# Editing a minibinder against a bacterial YbaK domain protein

The surface this binder covers combines exposed loops, short helical stretches and part of a β-sheet, with hydrophobic side chains lying among polar and charged ones. It belongs to a bacterial YbaK/aminoacyl-tRNA synthetase-associated domain-containing protein.

Target sequence: MNFVHTPESLYAFLTEHQIVCQRWNHPAVFTVEQVDRLALELPGFHTKNLFLRDKKATRLILLVVRGDKAINLKEAASKVGVNNLSFASSERLQQNLGINPGSVSVLALINDVDHHVEVVFDREAWEAAAITAHPLINTSTLVISHADLVSFLLLSGHKPRLIELNEKVS

Starting binder, 68 residues in four helices: GIEDIKEMLISMSFIELFKYFKKLTGDKDNVKKFAEYIQEFMEKNKKYLGDFKEELEYFVQKIKDFLK

Folding the sequences together gives this model.
């Protein structure tokens, strides 16, 4: 059984390893104006993190992409080298990454001590100077420089894969 | 389309939900479907919602107010 980090122990881990991220707290409940202001004021490349599985659930993949990018899962499956990708259940999120829906992020890889989850970046998200990510709670967002992201992934024992996804036209 | 969002809800934050809602406001039928998908998601995943439950309840109420 993996140890499950809290936001507090994640911050302690980051601090211990000299990873200093700018943090924004935001209420669990927003007004329209607050959400618009947060979107304008947060620096960094806004990402979404898709927790995916192949059909047999032998491959678990955390796919990090631009937040407003429409994704073709068949294209992603081909580029990752599986026949099929679908979203993993809330149960698998909790069991493998120790988080609930609403706070899925690359930072949850701290809980994947046995490295069962493959982290895959769309190239534009990897090449960003900084990205946004939830620190195991959905009421905060961290802005993480690329250098710190690389350090975090190494410290968590995860080697990132890069793919290049076309934007799905909707 | 709107059906694709149903599967994505598990990966969406409150901010992403709100941004998506703003894209739908010109189509009340899609707004109704979005609210239905969120409510279905909440029921299916109620053991795992944690703090997200309050955000989703607030969001559903905002959608209902918009539709009035």
């Amino acid at each position: 059984m993996n140890f499950v980090h809290t936001p507090e122990s994640l911050y302690a881990f980051l601090t211990e390893h000299q990873i200093v991220c700018q943090r924004w707290n935001h209420p669990a409940v927003f007004t329209v104006e607050q959400v618009d202001r947060l979107a304008l004021e947060l620096p960094g490349f806004h990402t979404k993190n898709l927790f995916l599985r192949d059909k047999k659930a032998t491959r678990l993949i955390l796919l990090v992409v631009r937040g407003d990018k429409a994704i073709n899962l068949k294209e992603a499956a081909s580029k990752v080298g599986v026949n099929n990708l679908s979203f993993a259940s809330s149960e698998r999120l909790q069991q493998n990454l120790g988080i609930n829906p609403g706070s899925v992020s690359v930072l949850a890889l701290i809980n994947d001590v046995d490295h069962h989850v493959e982290v895959v970046f769309d190239r534009e998200a990897w090449e960003a100077a900084a990205i946004t990510a939830h620190p195991l709670i959905n009421t905060s967002t961290l802005v993480i420089s690329h250098a710190d992201l690389v350090s975090f992934l190494l410290l968590s024992g995860h080697k990132p894969r890069l793919i290049e996804l076309n934007e799905k036209v909707s | 389309g709107i059906e694709d969002i149903k599967e994505m809800l598990i990966s969406m934050s409150f901010i992403e939900l709100f941004k998506y809602f703003k894209k739908l406001t010109g189509d009340k039928d899609n707004v109704k479907k979005f609210a239905e998908y969120i409510q279905e998601f909440m029921e299916k995943n109620k053991k795992y919602l944690g703090d997200f439950k309050e955000e989703l309840e607030y969001f559903v109420q905002k959608i209902k107010d918009f539709l009035k």

Every structure and binding outcome here is computed rather than measured. Each trial edits the working design, meaning the best binder so far.

## Trial 1: M8E and E55Q

M8E with E55Q vs. the starting design: predicted to bind far more strongly. In binder helix 1, M8 lies against target K48 and F87. E8 keeps both contacts, reaches target L50 and forms a salt bridge with K48. In helix 4, Q55 retains the contact with target A28 and the hydrogen bond to N138, and adds a hydrogen bond to the A28 backbone. Binder K19 also gains one to target H46.

Glutamate complements a lysine, and glutamine can donate a hydrogen bond where glutamate cannot, so either edit could be responsible. Both enter the working design.

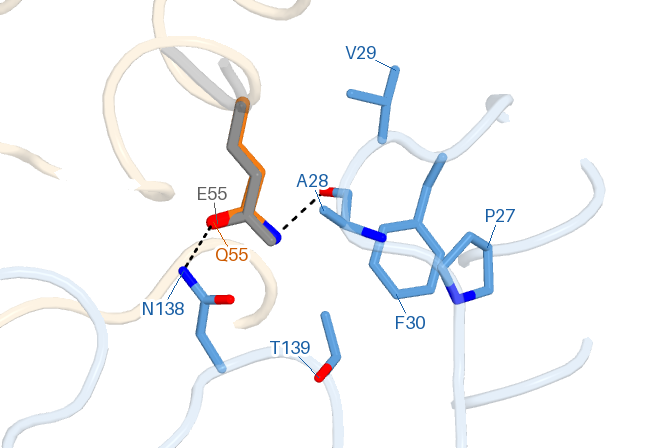
E55Q near target A28, V29, F30 and N138, with the old side chain gray, the new one orange and target residues blue. These views use one predicted model apiece and draw its polar contacts as dashes; the text follows the consensus of the predictions, so the two can differ.

## Trial 2: E8V and F52H

E8V and F52H are evaluated together, and the computed call is strongly unfavorable. The short, neutral V8 loses target K48 and L50 and only grazes F87. Nearby, binder S11 trades its hydrogen bond to the target F51 backbone for one to N49, while binder I10 gains target P101 and G102. H52, in helix 4, meets those same loop residues as F52 does. The disturbance seems to center on helix 1, although the more polar histidine may contribute. Neither edit is kept.

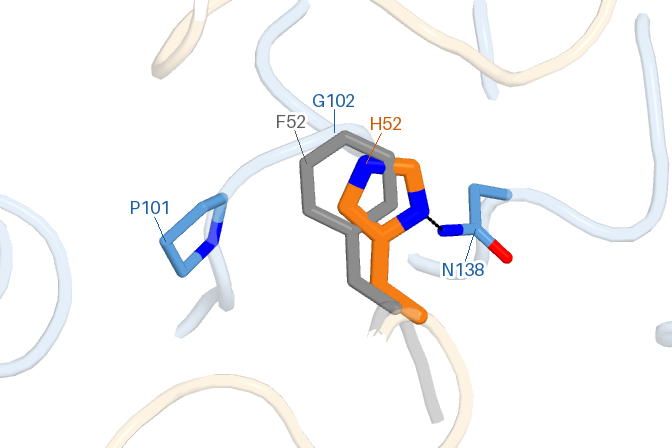
F52H beside target P101, G102 and N138.

## Trial 3: F14L

Following F14L, the complex shows improved predicted binding. F14, in binder helix 2, rests on target F30, whereas L14 only brushes target A28, V29, F30 and N138. Binder L49 gains target P101, and binder K19 loses its hydrogen bond to target H46. A smaller hydrophobic side chain may let the binder settle better, but the contacts do not clearly explain the gain. L14 is carried forward.

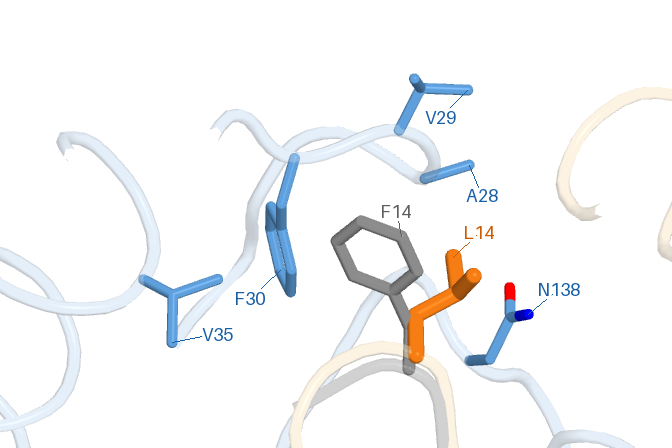
F14L among target A28, V29, F30, V35 and N138.

## Trial 4: S11D and Y48V

The read on S11D with Y48V: a large predicted loss in affinity. In the working design, S11 of helix 1 sits against target L50 and F87 and hydrogen bonds to the F51 backbone. Binder Y48, in helix 3, covers target S90, E91 and Q94. The variant cannot be placed reliably, so its contacts are unknown. Burying a charge at position 11 and shortening position 48 are both plausible costs. The pair is dropped.

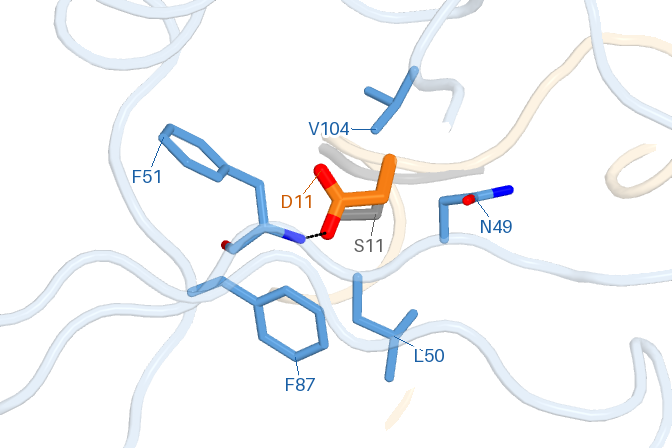
S11D with target N49, L50, F51 and F87.

## Trial 5: F41Y and Y58D

F41Y and Y58D: modelled binding deteriorates versus the working design. F41, in binder helix 3, presses on target P101, which Y41 hardly reaches. In helix 4, Y58 lies on target V29, while D58 only skims F30. Both edits bring more polar groups to nonpolar surfaces, and either may account for the loss. The working design stands.

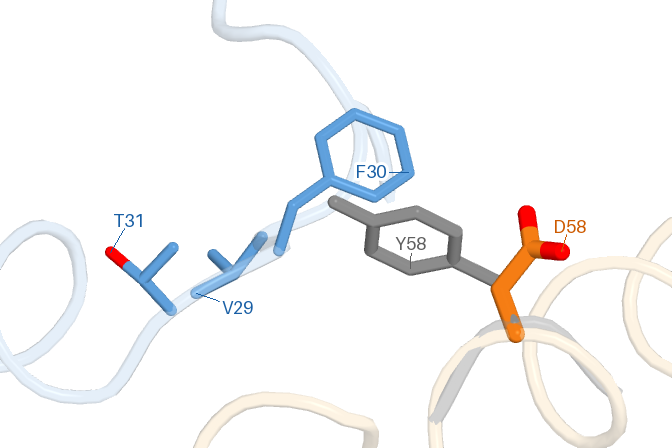
Y58D near target V29, F30 and T31.

## Trial 6: F18A and Y58P

Carrying F18A and Y58P, the binder is predicted to be impaired relative to the working design. F18, in helix 2, spans target F30, V32 and V35, but alanine reaches only V35. P58 keeps little contact with target V29, and binder L49 loses target P101. Reduced hydrophobic coverage is a likely cost, and proline may also distort helix 4. Both edits are discarded.

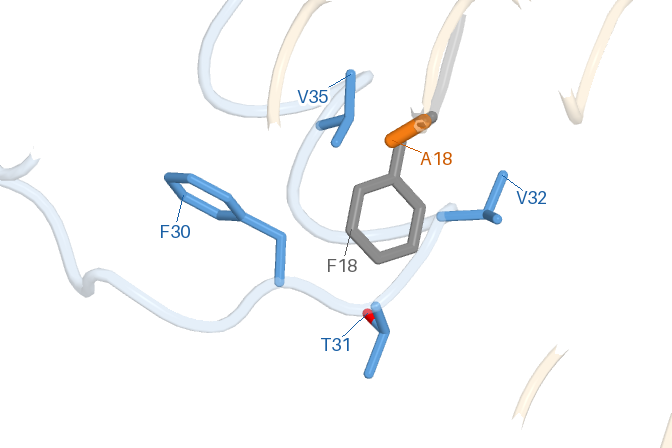
F18A facing target F30, T31, V32 and V35.

## Trial 7: E7D and S11N

E7D with S11N vs. the working design: about equivalent in predicted binding. In helix 1, D7 keeps the contact with target F87. N11, like serine, touches target L50 and F87 and hydrogen bonds to the F51 backbone, suggesting that this site accepts another small, neutral polar residue. Added packing of binder E8 on target K48 and binder I15 on target H26 brings no net benefit. Neither edit is adopted.

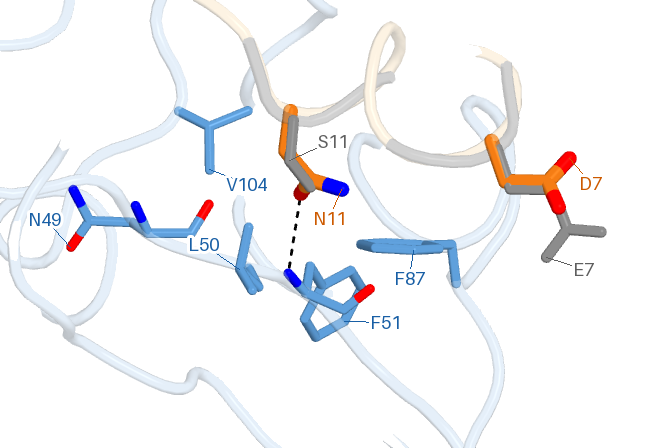
S11N and E7D with target N49, L50, F51 and F87.

## Trial 8: I15F and K22R

I15F and K22R, both in helix 2, are assessed for binding, and the computed call is neutral. I15 touches target F30 and L38, and F15 extends this to V35, A39 and H46. R22 preserves the lysine's salt bridge with target D36 and adds contact with V32. The broader footprint does not translate into a predicted gain, so I15 and K22 stay.

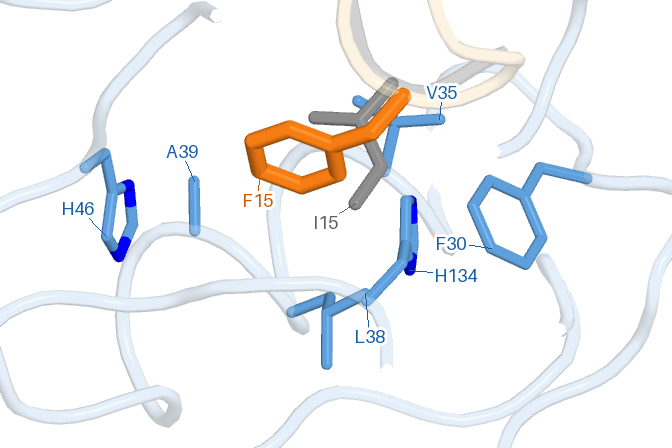
I15F among target F30, V35, L38, A39 and H46.

## Trial 9: I10Y and Q55W

Following I10Y and Q55W, the modelled complex shows severely impaired binding. I10, in helix 1, fits against target F87, S89 and S90, and tyrosine loses F87. W55 spreads onto target F30 and T139 but gives up the hydrogen bond to N138. Binder E8 loses target L50, and binder Y58 shifts from target V29 to F30. Either bulky ring may be displacing its neighbors. The pair is set aside.

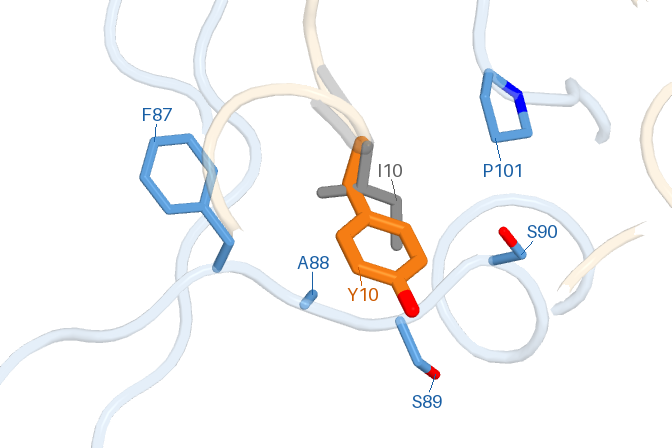
I10Y beside target F87, S89, S90 and P101.

## Trial 10: E8K and F18Y

The read on E8K with F18Y: a large expected drop in affinity. K8 keeps target F87 but loses L50 and the salt bridge, putting a positive charge near target K48. Y18 keeps target V32 and V35 and exchanges F30 for D36. Charge reversal is a reasonable suspect, since the E8V variant also loses that bridge, but neither trial isolates position 8. The working design is unchanged.

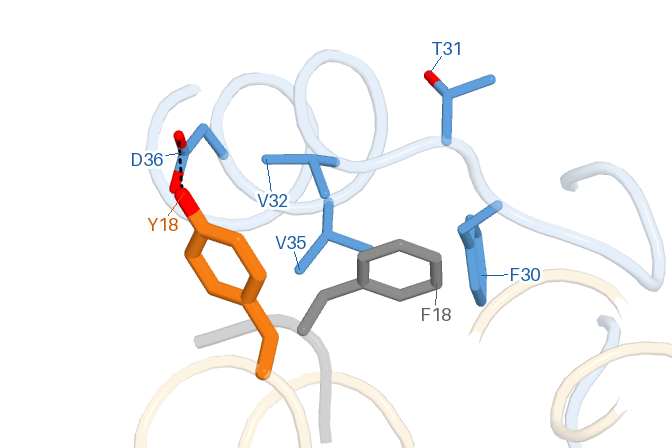
F18Y near target F30, V32, V35 and D36.

## Trial 11: F52Y

F52Y: predicted binding holds steady versus the working design. Either ring lies on target P101 and G102, and binder K19 regains its hydrogen bond to target H46. The added hydroxyl appears tolerated without offering an advantage. F52 remains.

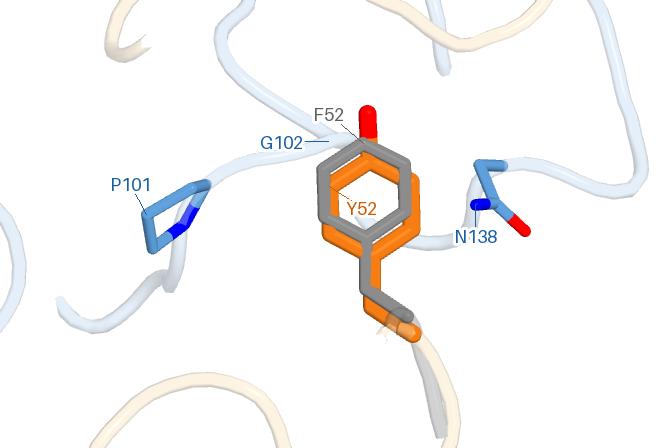
F52Y with target P101, G102 and N138.

## Trial 12: L14D and K22T

Carrying L14D and K22T, the binder is greatly impaired in computed binding. No dependable bound arrangement emerges, so only the old contacts of helix 2 offer clues. Aspartate would put a charge where leucine lightly meets target A28, V29 and F30, and threonine cannot replace the salt bridge to target D36. Neither edit is kept.

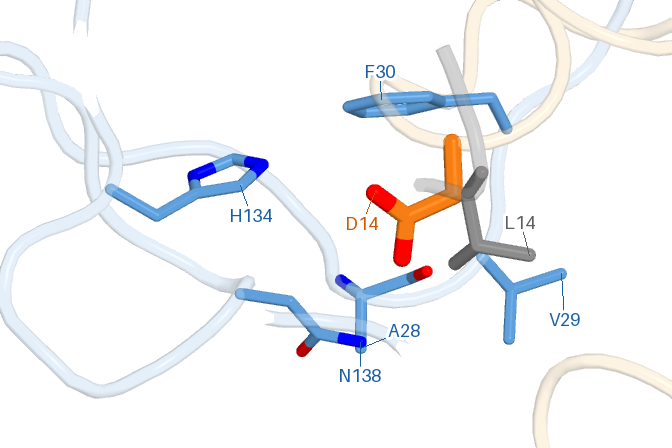
L14D, with the variant laid onto the earlier design's pose, near target A28, V29, F30, H134 and N138.

## Trial 13: L14T and Q55M

L14T with Q55M vs. the working design: predicted to be weaker. T14 rests on target F30. M55 meets target V29 and F30 but loses A28 and the hydrogen bond to N138. Binder Y58 gains target F30 and T31, while binder E8 and L49 lose target L50 and P101, respectively. As with W55, the missing hydrogen bond may matter, though so may the polarity of T14. Both edits are dropped.

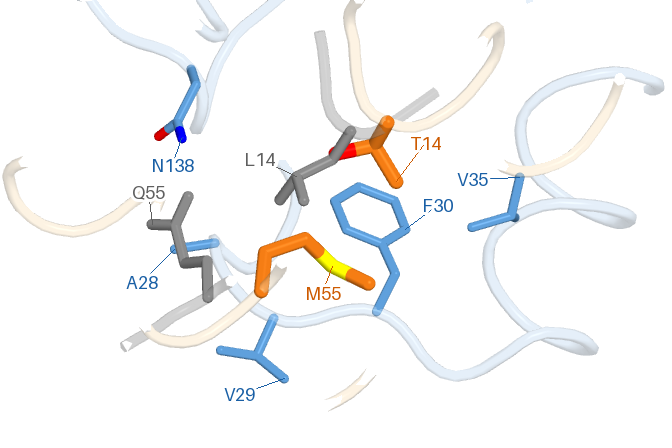
Q55M and L14T around target A28, V29, F30 and N138.

## Trial 14: E7L and Y48L

E7L and Y48L are evaluated together, and the predicted effect on binding is unfavorable. L7 contacts target F87, as glutamate does. L48 retains target S90 and E91 but no longer reaches Q94, while binder I10 gains target P101. The shorter reach at position 48 would also fit the Y48V result, but removing the charge at position 7 cannot be excluded. The working design stands.

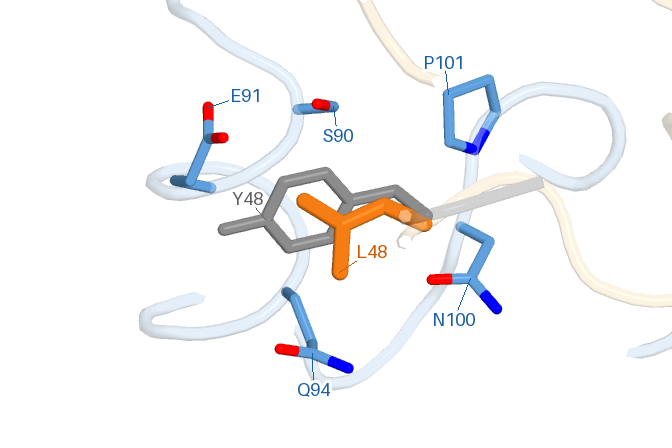
Y48L beside target S90, E91, Q94 and N100.

## Trial 15: N45H

Following N45H, the complex shows poorer predicted binding. In binder helix 3, histidine keeps the asparagine's hydrogen bond to target S90 and also leans against that residue. Binder I10 gains target L93. These contacts do not explain the loss. N45 is retained.

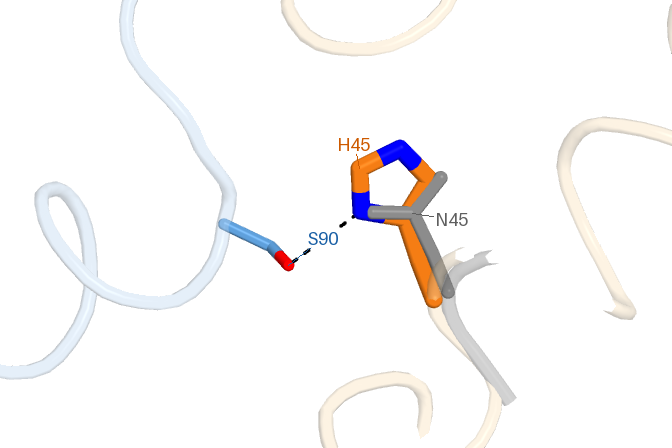
N45H next to target S90.

## Trial 16: F18Y and K62E

The read on F18Y with K62E: a predicted gain in affinity. Y18 preserves the ring's contacts with target F30, V32 and V35 and adds a hydrogen bond to the F30 backbone. Position 62, in helix 4, has no persistent target contact as either lysine or glutamate.

The new hydrogen bond is the visible candidate, but E62 could act through overall charge or helix stability. The result also strengthens the suspicion that E8K drives the loss in trial 10. Both edits are kept.

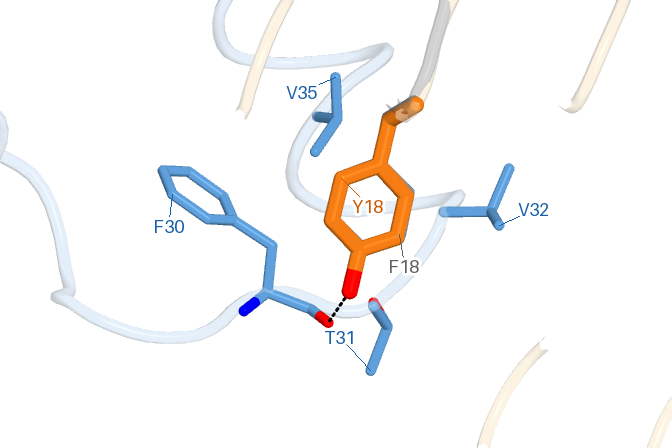
F18Y with target F30, T31, V32 and V35.

## The resulting design

The best design overall comes from trial 16. It carries M8E, F14L, F18Y, E55Q and K62E, has a confidently modelled interface, and is predicted to bind far better than the start.

Final sequence: GIEDIKEELISMSLIELYKYFKKLTGDKDNVKKFAEYIQEFMEKNKKYLGDFKEQLEYFVQEIKDFLK

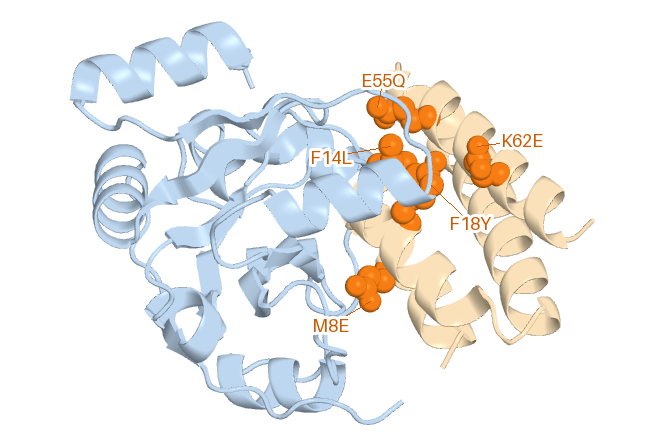
The whole final complex, with the target pale blue, the binder pale orange and side chains that differ from the start as orange spheres.

## What this target wants from a binder

In helix 1, the predictions favor glutamate at position 8 opposite target K48, isoleucine at 10 against target F87, and a small, neutral hydrogen bonding residue at 11 for the target F51 backbone.

In helix 2, they favor leucine over phenylalanine at 14, an aromatic ring at 18 across target F30, V32 and V35, and a positive charge at 22 for target D36. Tyrosine at 18 can also bond to the target backbone.

In helices 3 and 4, the favored designs place binder F41, L49 and an aromatic residue at 52 around target P101, with binder N45 and Y48 at target S90. Glutamine at 55 hydrogen bonds to target A28 and N138, and tyrosine at 58 covers target V29.

The predictions argue against losing the acid at 8, adding one at 11 or 14, shrinking the rings at 18, 48 or 58, and using histidine at 45. Most of these warnings come from paired edits, so individual blame is uncertain. Extra bulk at 10, 15 or 55 brings no predicted gain in the pairs tried, even where it touches more of the target.